# A minibinder against a SpoIIAA-like protein

The starting design was a 68-residue, four-helix minibinder set against a SpoIIAA-like protein from Pseudomonadota. Every structure and binding effect described here was computed, not measured.

Target sequence: MAITYSENDETKTVEFTVSGRVTRADYDKVVAPMQAFIDRHGKVKMIEIIESFDGFEPSVLWPGIKFDFQNIRHISHVAVVSDIGWISPVSKAAGAFLSTKLRTFEMSEVDQARAWVASA

Starting design: NEEEEKIMEKALELFAKAEKAEEEGNEEEVEKLSEELIVEASKSPKVAALFFPLHYPEAVAEYRKLNQ

This is the structural model for those sequences.
């Protein structure tokens, strides 16, 4: 199972864990509840925990691009959590161009990531 | 700068083409154009942030795979 998903309505936060290859079936299980969560709250916060990433099935690419493009204005904060060395500098480079507040955390810091988005 | 503007222009073109291919039900073309969009937009962090802001690390990994 490549994606786990959870919601916290009190803090308006969604949390994902990504591990391995993301299939269309994995994607389809989370996109509808996440869209509903965004619609319900208007502005939300996101924690993405990247344990490993082995690519997307090709059929995920376009729905994923559309989702990001349509919904970024509704996401106020993103915490990116990973020990994969290239992820932090890549995430920070992209974050410099977003109005979304983006921070990176190591896997040992997941509780700090949760605290950061909860205090926003 | 002029290079990022060209990358942005091409990426927007690819996005529009993928939308049209989707409307036409051409799933193979949609996937091809999506891969091309990832490759093009990933040339600039600013452009990539516009199209894949929530999955930028994953997009970079896909870009590296597609550019082998």
């Amino acid at each position: 199972m490549a994606i786990t998903y959870s919601e916290n309505d009190e803090t308006k936060t969604v949390e994902f864990t990504v591990s391995g290859r993301v299939t269309r079936a994995d994607y389809d299980k989370v996109v509808a509840p996440m869209q509903a969560f965004i619609d319900r709250h208007g502005k939300v916060k996101m924690i993405e925990i990247i344990e490993s990433f082995d690519g997307f099935e090709p059929s995920v690419l376009w729905p994923g691009i559309k989702f990001d493009f349509q919904n970024i204005r509704h996401i106020s904060h993103v915490a990116v959590v990973s020990d994969i060395g290239w992820i932090s500098p890549v995430s920070k480079a992209a974050g410099a161009f977003l109005s979304t507040k983006l921070r990176t955390f190591e896997m040992s810091e997941v509780d700090q990531a949760r605290a950061w988005v909860a205090s926003a | 700068n002029e290079e990022e503007e060209k990358i942005m222009e091409k990426a927007l073109e690819l996005f529009a083409k993928a939308e049209k291919a989707e409307e036409e039900g051409n799933e193979e073309e949609v996937e091809k154009l999506s891969e091309e969009l990832i490759v093009e937009a990933s040339k600039s962090p600013k452009v990539a942030a516009l199209f894949f802001p929530l999955h930028y690390p994953e997009a970079v990994a896909e870009y590296r795979k597609l550019n082998q």

The binder's first two helices surrounded target W62 and reached the neighboring L61 and I65. Helix 3 lay against target F69, A94 and F97. In the following loop, binder L54 and H55 hydrogen-bonded to target D68, while helix 4 covered target F53, F56 and W86. Each candidate was compared with the incumbent, the best design up to that point.

## F15→M, K46→H and L54→H

Together, F15→M, K46→H and L54→H gave a predicted loss. In helix 1, methionine missed target I65, which phenylalanine had reached. In the loop, histidine gave up target I72 and the backbone hydrogen bond to D68, though it bonded to D68 another way. Its polar ring may have suited these hydrophobic surroundings poorly.

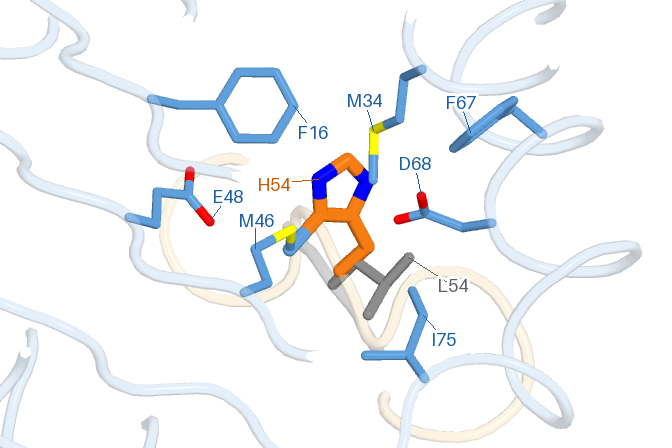
L54→H is shown near target M46, F67, D68 and I75, with the old side chain gray, the new one orange and target residues blue. Each close-up shows one of several predicted models, with close polar atoms joined by dashes; the text counts only contacts that most of the models share.

## K46→R, L50→Y and E62→Q

A predicted gain made the candidate with K46→R, L50→Y and E62→Q the incumbent. The helix 3 replacements kept their target partners, F97 and F69. In helix 4, glutamine preserved the hydrogen bond to the target's F56 backbone and also nestled against that residue. Removing a charge beside nonpolar groups may have helped, although no replacement was isolated.

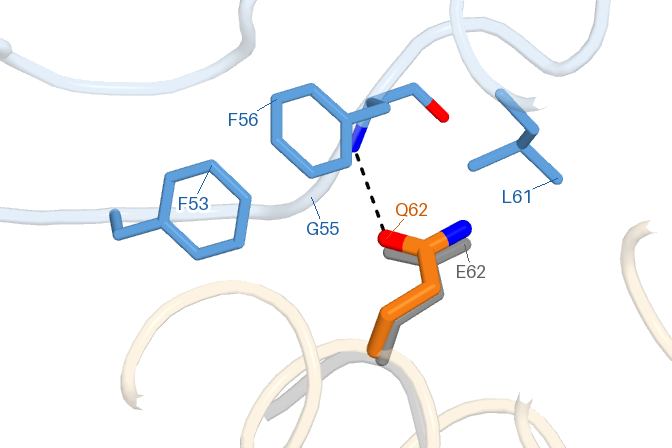
E62→Q is shown with target F53, F56 and L61.

## V30→T and A49→I

V30→T with A49→I left predicted binding essentially unchanged, and the incumbent stayed. Isoleucine extended helix 3's reach from target A94 to F97 and L98, while threonine in helix 2 remained against target W62. Added hydrophobic contact and added polarity may have offset each other.

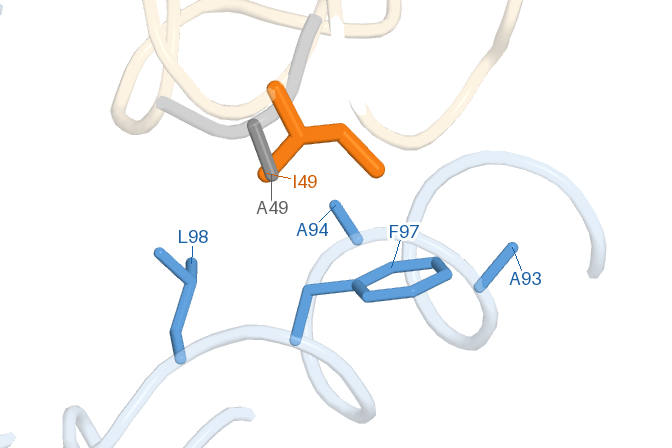
A49→I appears beside target A94, F97 and L98.

## E19→K, P53→S and L54→I

The candidate carrying E19→K, P53→S and L54→I showed a predicted loss. Lysine still met target W62, but serine lost target D68, and isoleucine lacked leucine's backbone hydrogen bond to it. Removing proline's constraint beside a new β-branched residue plausibly disturbed the loop.

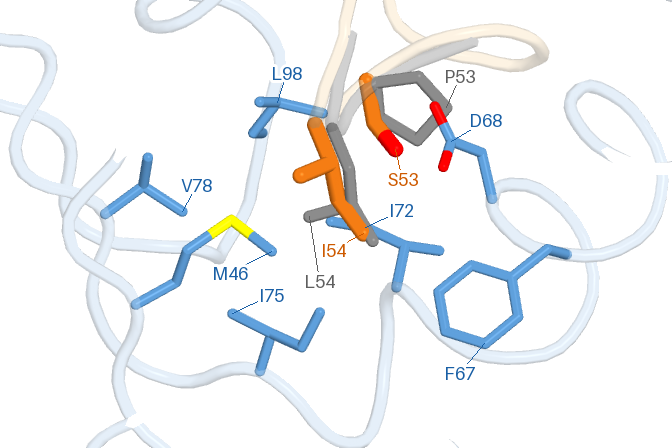
L54→I and P53→S are drawn among target M46, D68, I72 and I75.

## E22→D, E31→I and A49→I

E22→D, E31→I and A49→I produced a predicted gain and were carried forward. Aspartate in helix 1 kept the hydrogen bond to target W62 and the salt bridge to K66. Binder I31 offered target P58 and S59 an uncharged surface, and binder I49 again reached target F97 and L98. Since A49→I had brought no net change alongside V30→T, its own share remained uncertain.

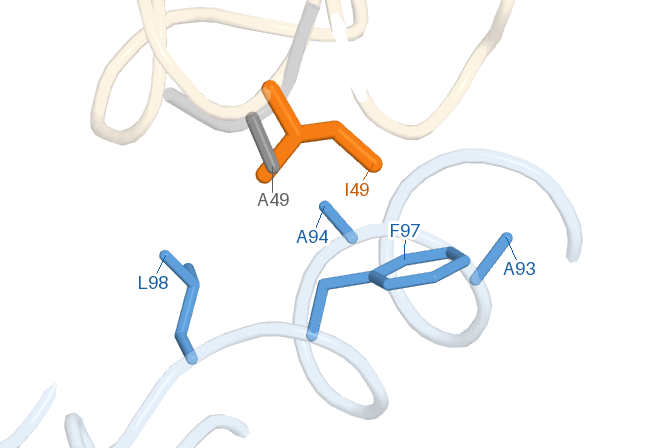
A49→I is shown against target A93, A94, F97 and L98.

## E35→T, Y50→H and L54→F

A large predicted loss followed E35→T, Y50→H and L54→F. The smaller threonine and histidine only grazed target L61 and F69, respectively. Phenylalanine kept the loop's backbone bond and additionally reached target M46 and V78, so either its bulk was unwelcome or, perhaps, the thinner contacts elsewhere outweighed it.

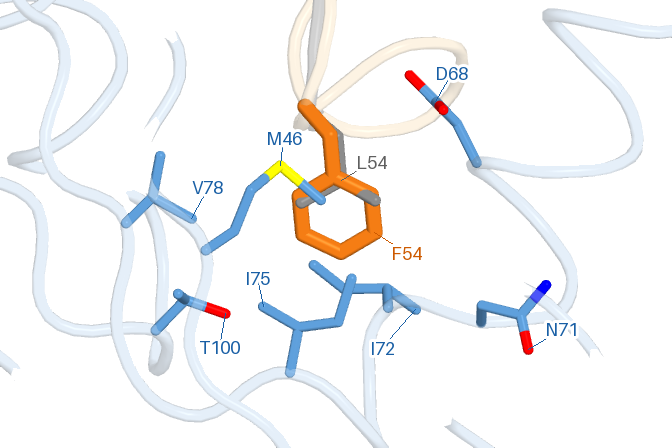
L54→F appears among target M46, D68, I72, I75 and V78.

## F15→Y, A18→L and E19→A

In helix 1, F15→Y, A18→L and E19→A brought a predicted loss. All three positions kept their partners, including target W62, although binder L37 slipped off target I65. Crowding was possible, but the contacts offered little explanation.

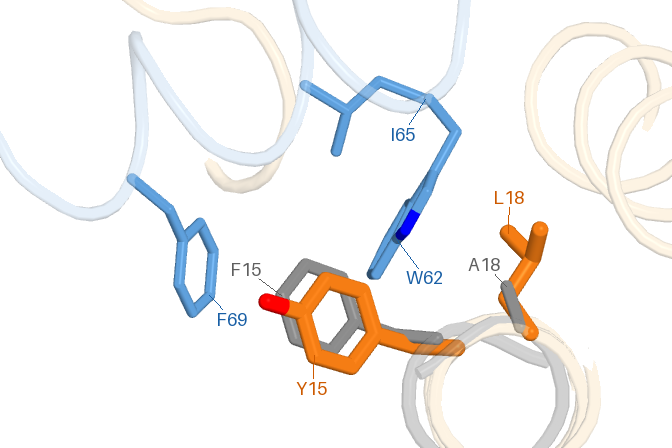
F15→Y and A18→L are shown with target W62, I65 and F69.

## E19→I, I49→L and R64→Y

Combining E19→I, I49→L and R64→Y led to a predicted loss. The first two retained their target neighbors. Tyrosine found no lasting contact where arginine had brushed target W86, and binder V60 also left that tryptophan, suggesting a looser helix 4.

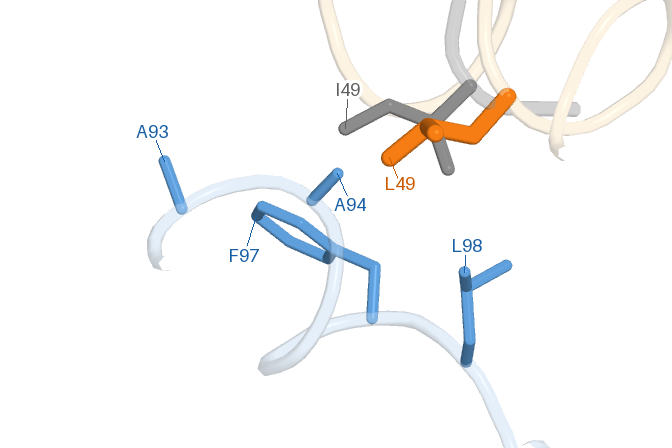
I49→L is drawn beside target A94, F97 and L98.

## R46→Q and H55→V

For R46→Q with H55→V, the prediction was a loss. Glutamine stayed on target F97. Valine touched target F56 and kept the backbone bond to D68, but could not supply histidine's side-chain hydrogen bond. That probably left the target's carboxylate less well satisfied.

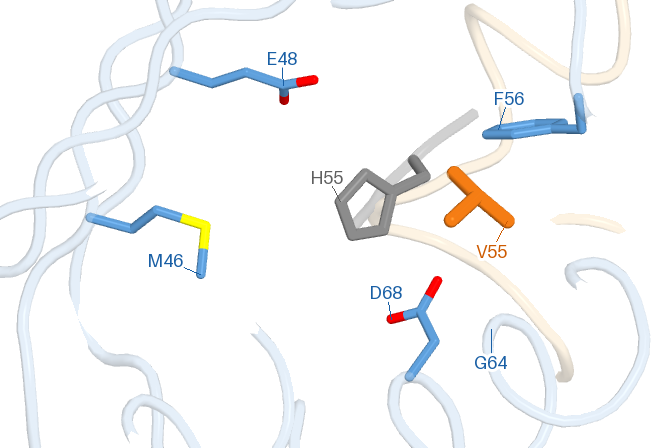
H55→V is shown near target F56 and D68.

## A18→S and Y56→W

A18→S and Y56→W incurred a large predicted loss. Serine put a hydroxyl beside target W62, where alanine had been nonpolar. In helix 4, tryptophan kept target V90 but lost A94, and binder I49 parted from target F97. The larger ring may have displaced its neighbors.

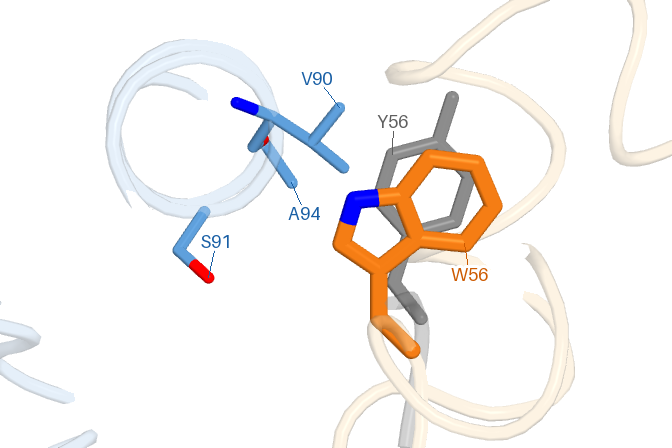
Y56→W appears with target V90, S91 and A94.

## I38→L and Y50→F

The pair I38→L and Y50→F registered a predicted loss. In helix 2, leucine abandoned isoleucine's contacts with target L61 and I65. Phenylalanine still met target F69, but neighboring binder F51 no longer did. This candidate alone could not separate the two effects.

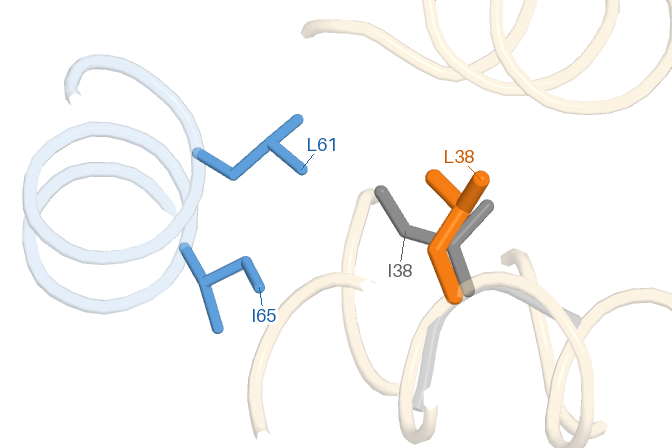
I38→L is drawn with target L61 and I65.

## S34→V and Y50→E

A predicted loss came with S34→V and Y50→E. Valine kept serine's place against target L61 and W62. Glutamate scarcely reached target F69, which binder F51 also lost; a carboxylate was probably a poor substitute for an aromatic ring there.

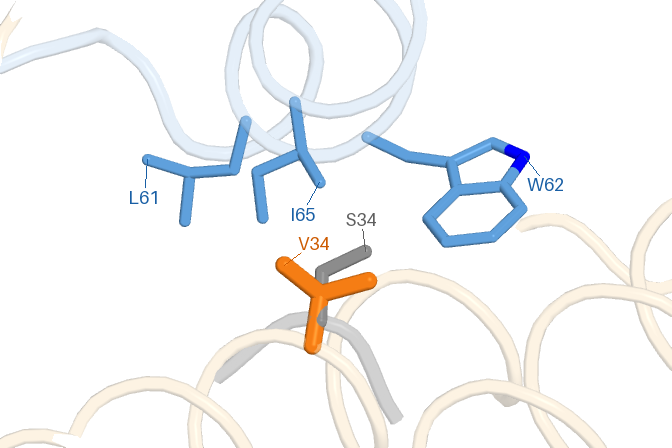
S34→V is shown beside target L61, W62 and I65.

## V30→T, Y50→F and H55→S

V30→T, Y50→F and H55→S amounted to a predicted loss. The first two kept their partners. Serine preserved the hydrogen bonding to target D68 without histidine's close packing, and binder D22 lost its salt bridge to target K66. Either change could have mattered, as could tyrosine's missing hydroxyl.

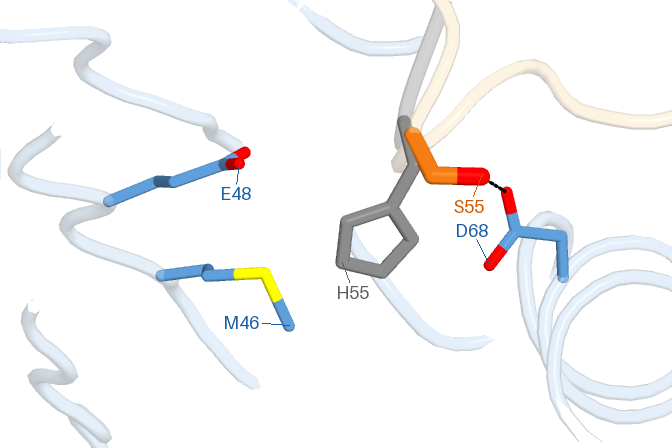
H55→S appears near target M46, E48 and D68.

## F15→H, V30→L and Q62→E

With F15→H, V30→L and Q62→E, the result was a predicted loss. Leucine stayed on target W62, but histidine, like methionine earlier, missed target I65. Restoring glutamate kept the bond to the target's F56 backbone while losing the packing there, consistent with a preference for glutamine.

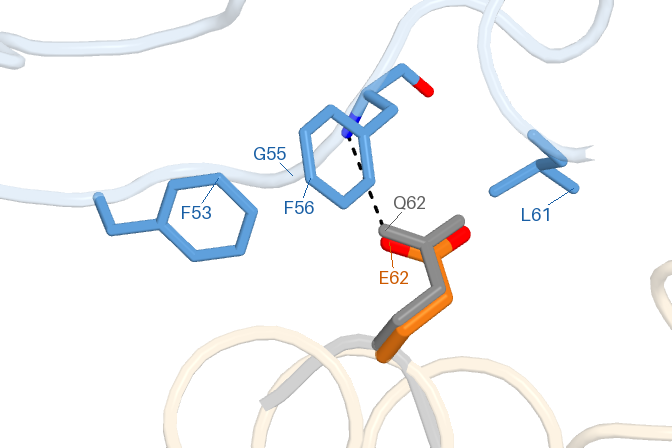
Q62→E is drawn with target F53, F56 and L61.

## D22→S and E58→D

The predicted loss from D22→S and E58→D was large. Serine forfeited both the hydrogen bond to target W62 and the salt bridge to K66. The shorter acid in helix 4 still touched target F53 and F56 and remained near the like-charged E48. The missing polar interactions were the more visible explanation, though an unproven one.

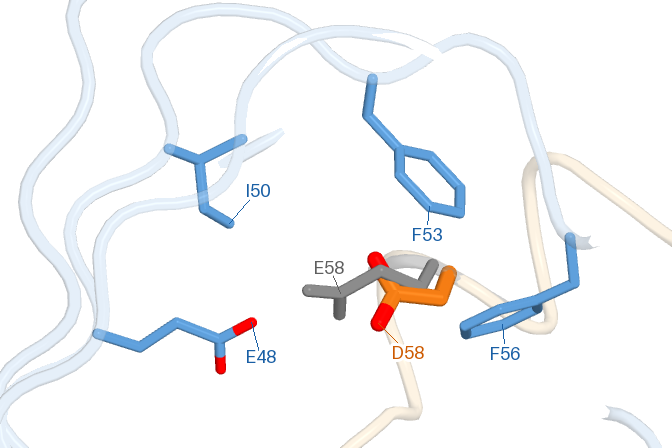
E58→D is shown among target E48, F53 and F56.

## E35→W, P53→V and A61→I

E35→W, P53→V and A61→I gave a large predicted loss. Tryptophan stayed on target L61, valine traded target L98 for V78 and gained a backbone bond to D68, and isoleucine added target I84. Meanwhile, other helix 2 residues lost contacts with target S59, L61 and W62, suggesting that the added bulk shifted the binder.

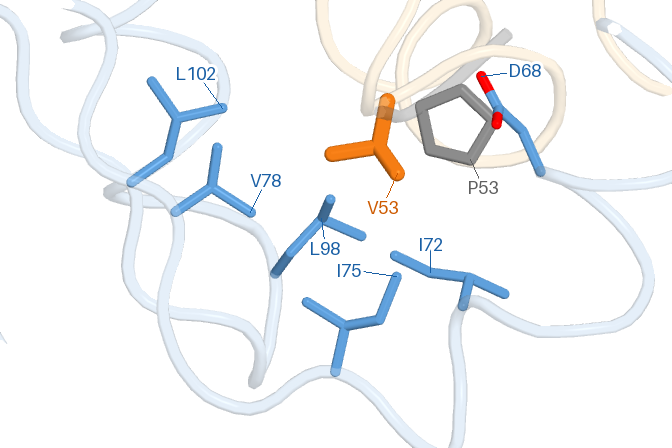
P53→V appears with target D68, I72, V78 and L98.

## L37→N and A61→Q

Pairing L37→N with A61→Q resulted in a large predicted loss. Asparagine in helix 2 nearly lost leucine's hydrophobic contact with target I65. Glutamine remained against target F53 and W86, but binder P57 and V60 both left W86, as though the longer side chain had propped helix 4 away.

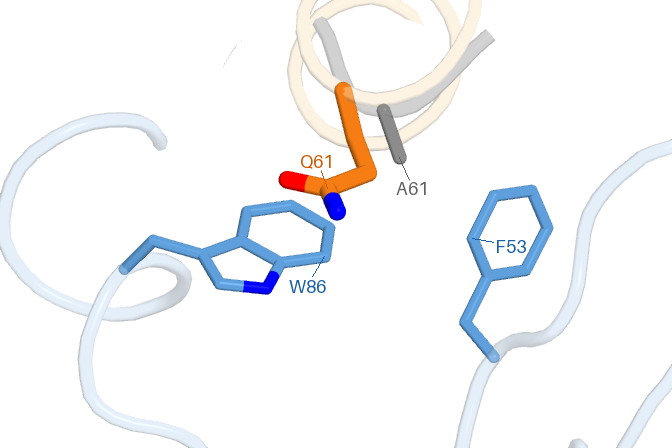
A61→Q is drawn beside target F53 and W86.

## N1→G and I38→L

N1→G and I38→L yielded a predicted gain and were both kept. Neither terminal residue steadily touched the target, and leucine again relinquished target L61 and I65, so the contacts did not explain the gain. It did suggest that Y50→F had contributed to the earlier loss with I38→L.

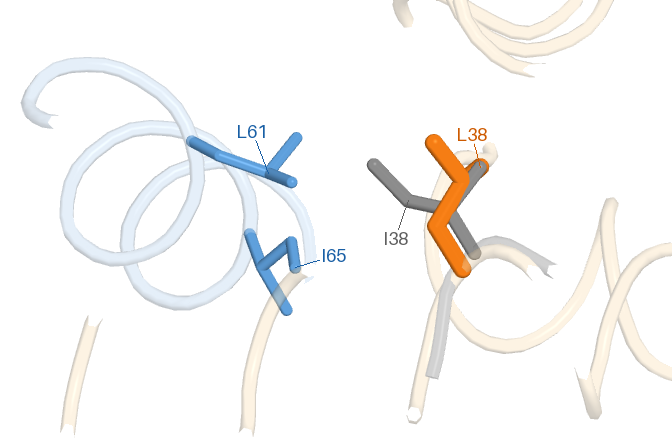
I38→L appears with target L61 and I65.

## The final design and the target's preferences

This last incumbent was the best overall, with a large predicted gain over the start and a confidently modelled interface. It carried N1→G, E22→D, E31→I, I38→L, K46→R, A49→I, L50→Y and E62→Q.

Final design: GEEEEKIMEKALELFAKAEKADEEGNEEEVIKLSEELLVEASKSPRVAIYFFPLHYPEAVAQYRKLNQ

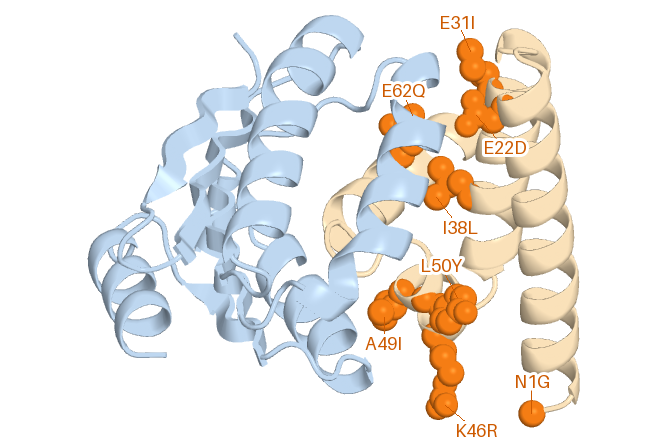
The final complex shows the target in pale blue and the binder in pale orange, with side chains that differ from the start as orange spheres.

The predictions favored close hydrophobic fit supported by specific polar contacts, although grouped replacements left each preference an inference. The binder's P53, L54 and H55 loop held target D68, and every candidate that altered it showed a predicted loss. An acid at binder position 22 suited target W62 and K66, while binder F15, L37 and Y50 covered target I65 and F69. Isoleucine at binder position 49 spanned target A94, F97 and L98. In the binder's helix 4, the favored residues were Y56, a small A61 and a neutral, hydrogen-bonding Q62.

The predictions disfavored candidates with extra bulk at binder positions 54, 56 or 61, or with smaller polar side chains at 15, 37 or 50. They favored preserving the existing fit over reaching more target residues at its expense.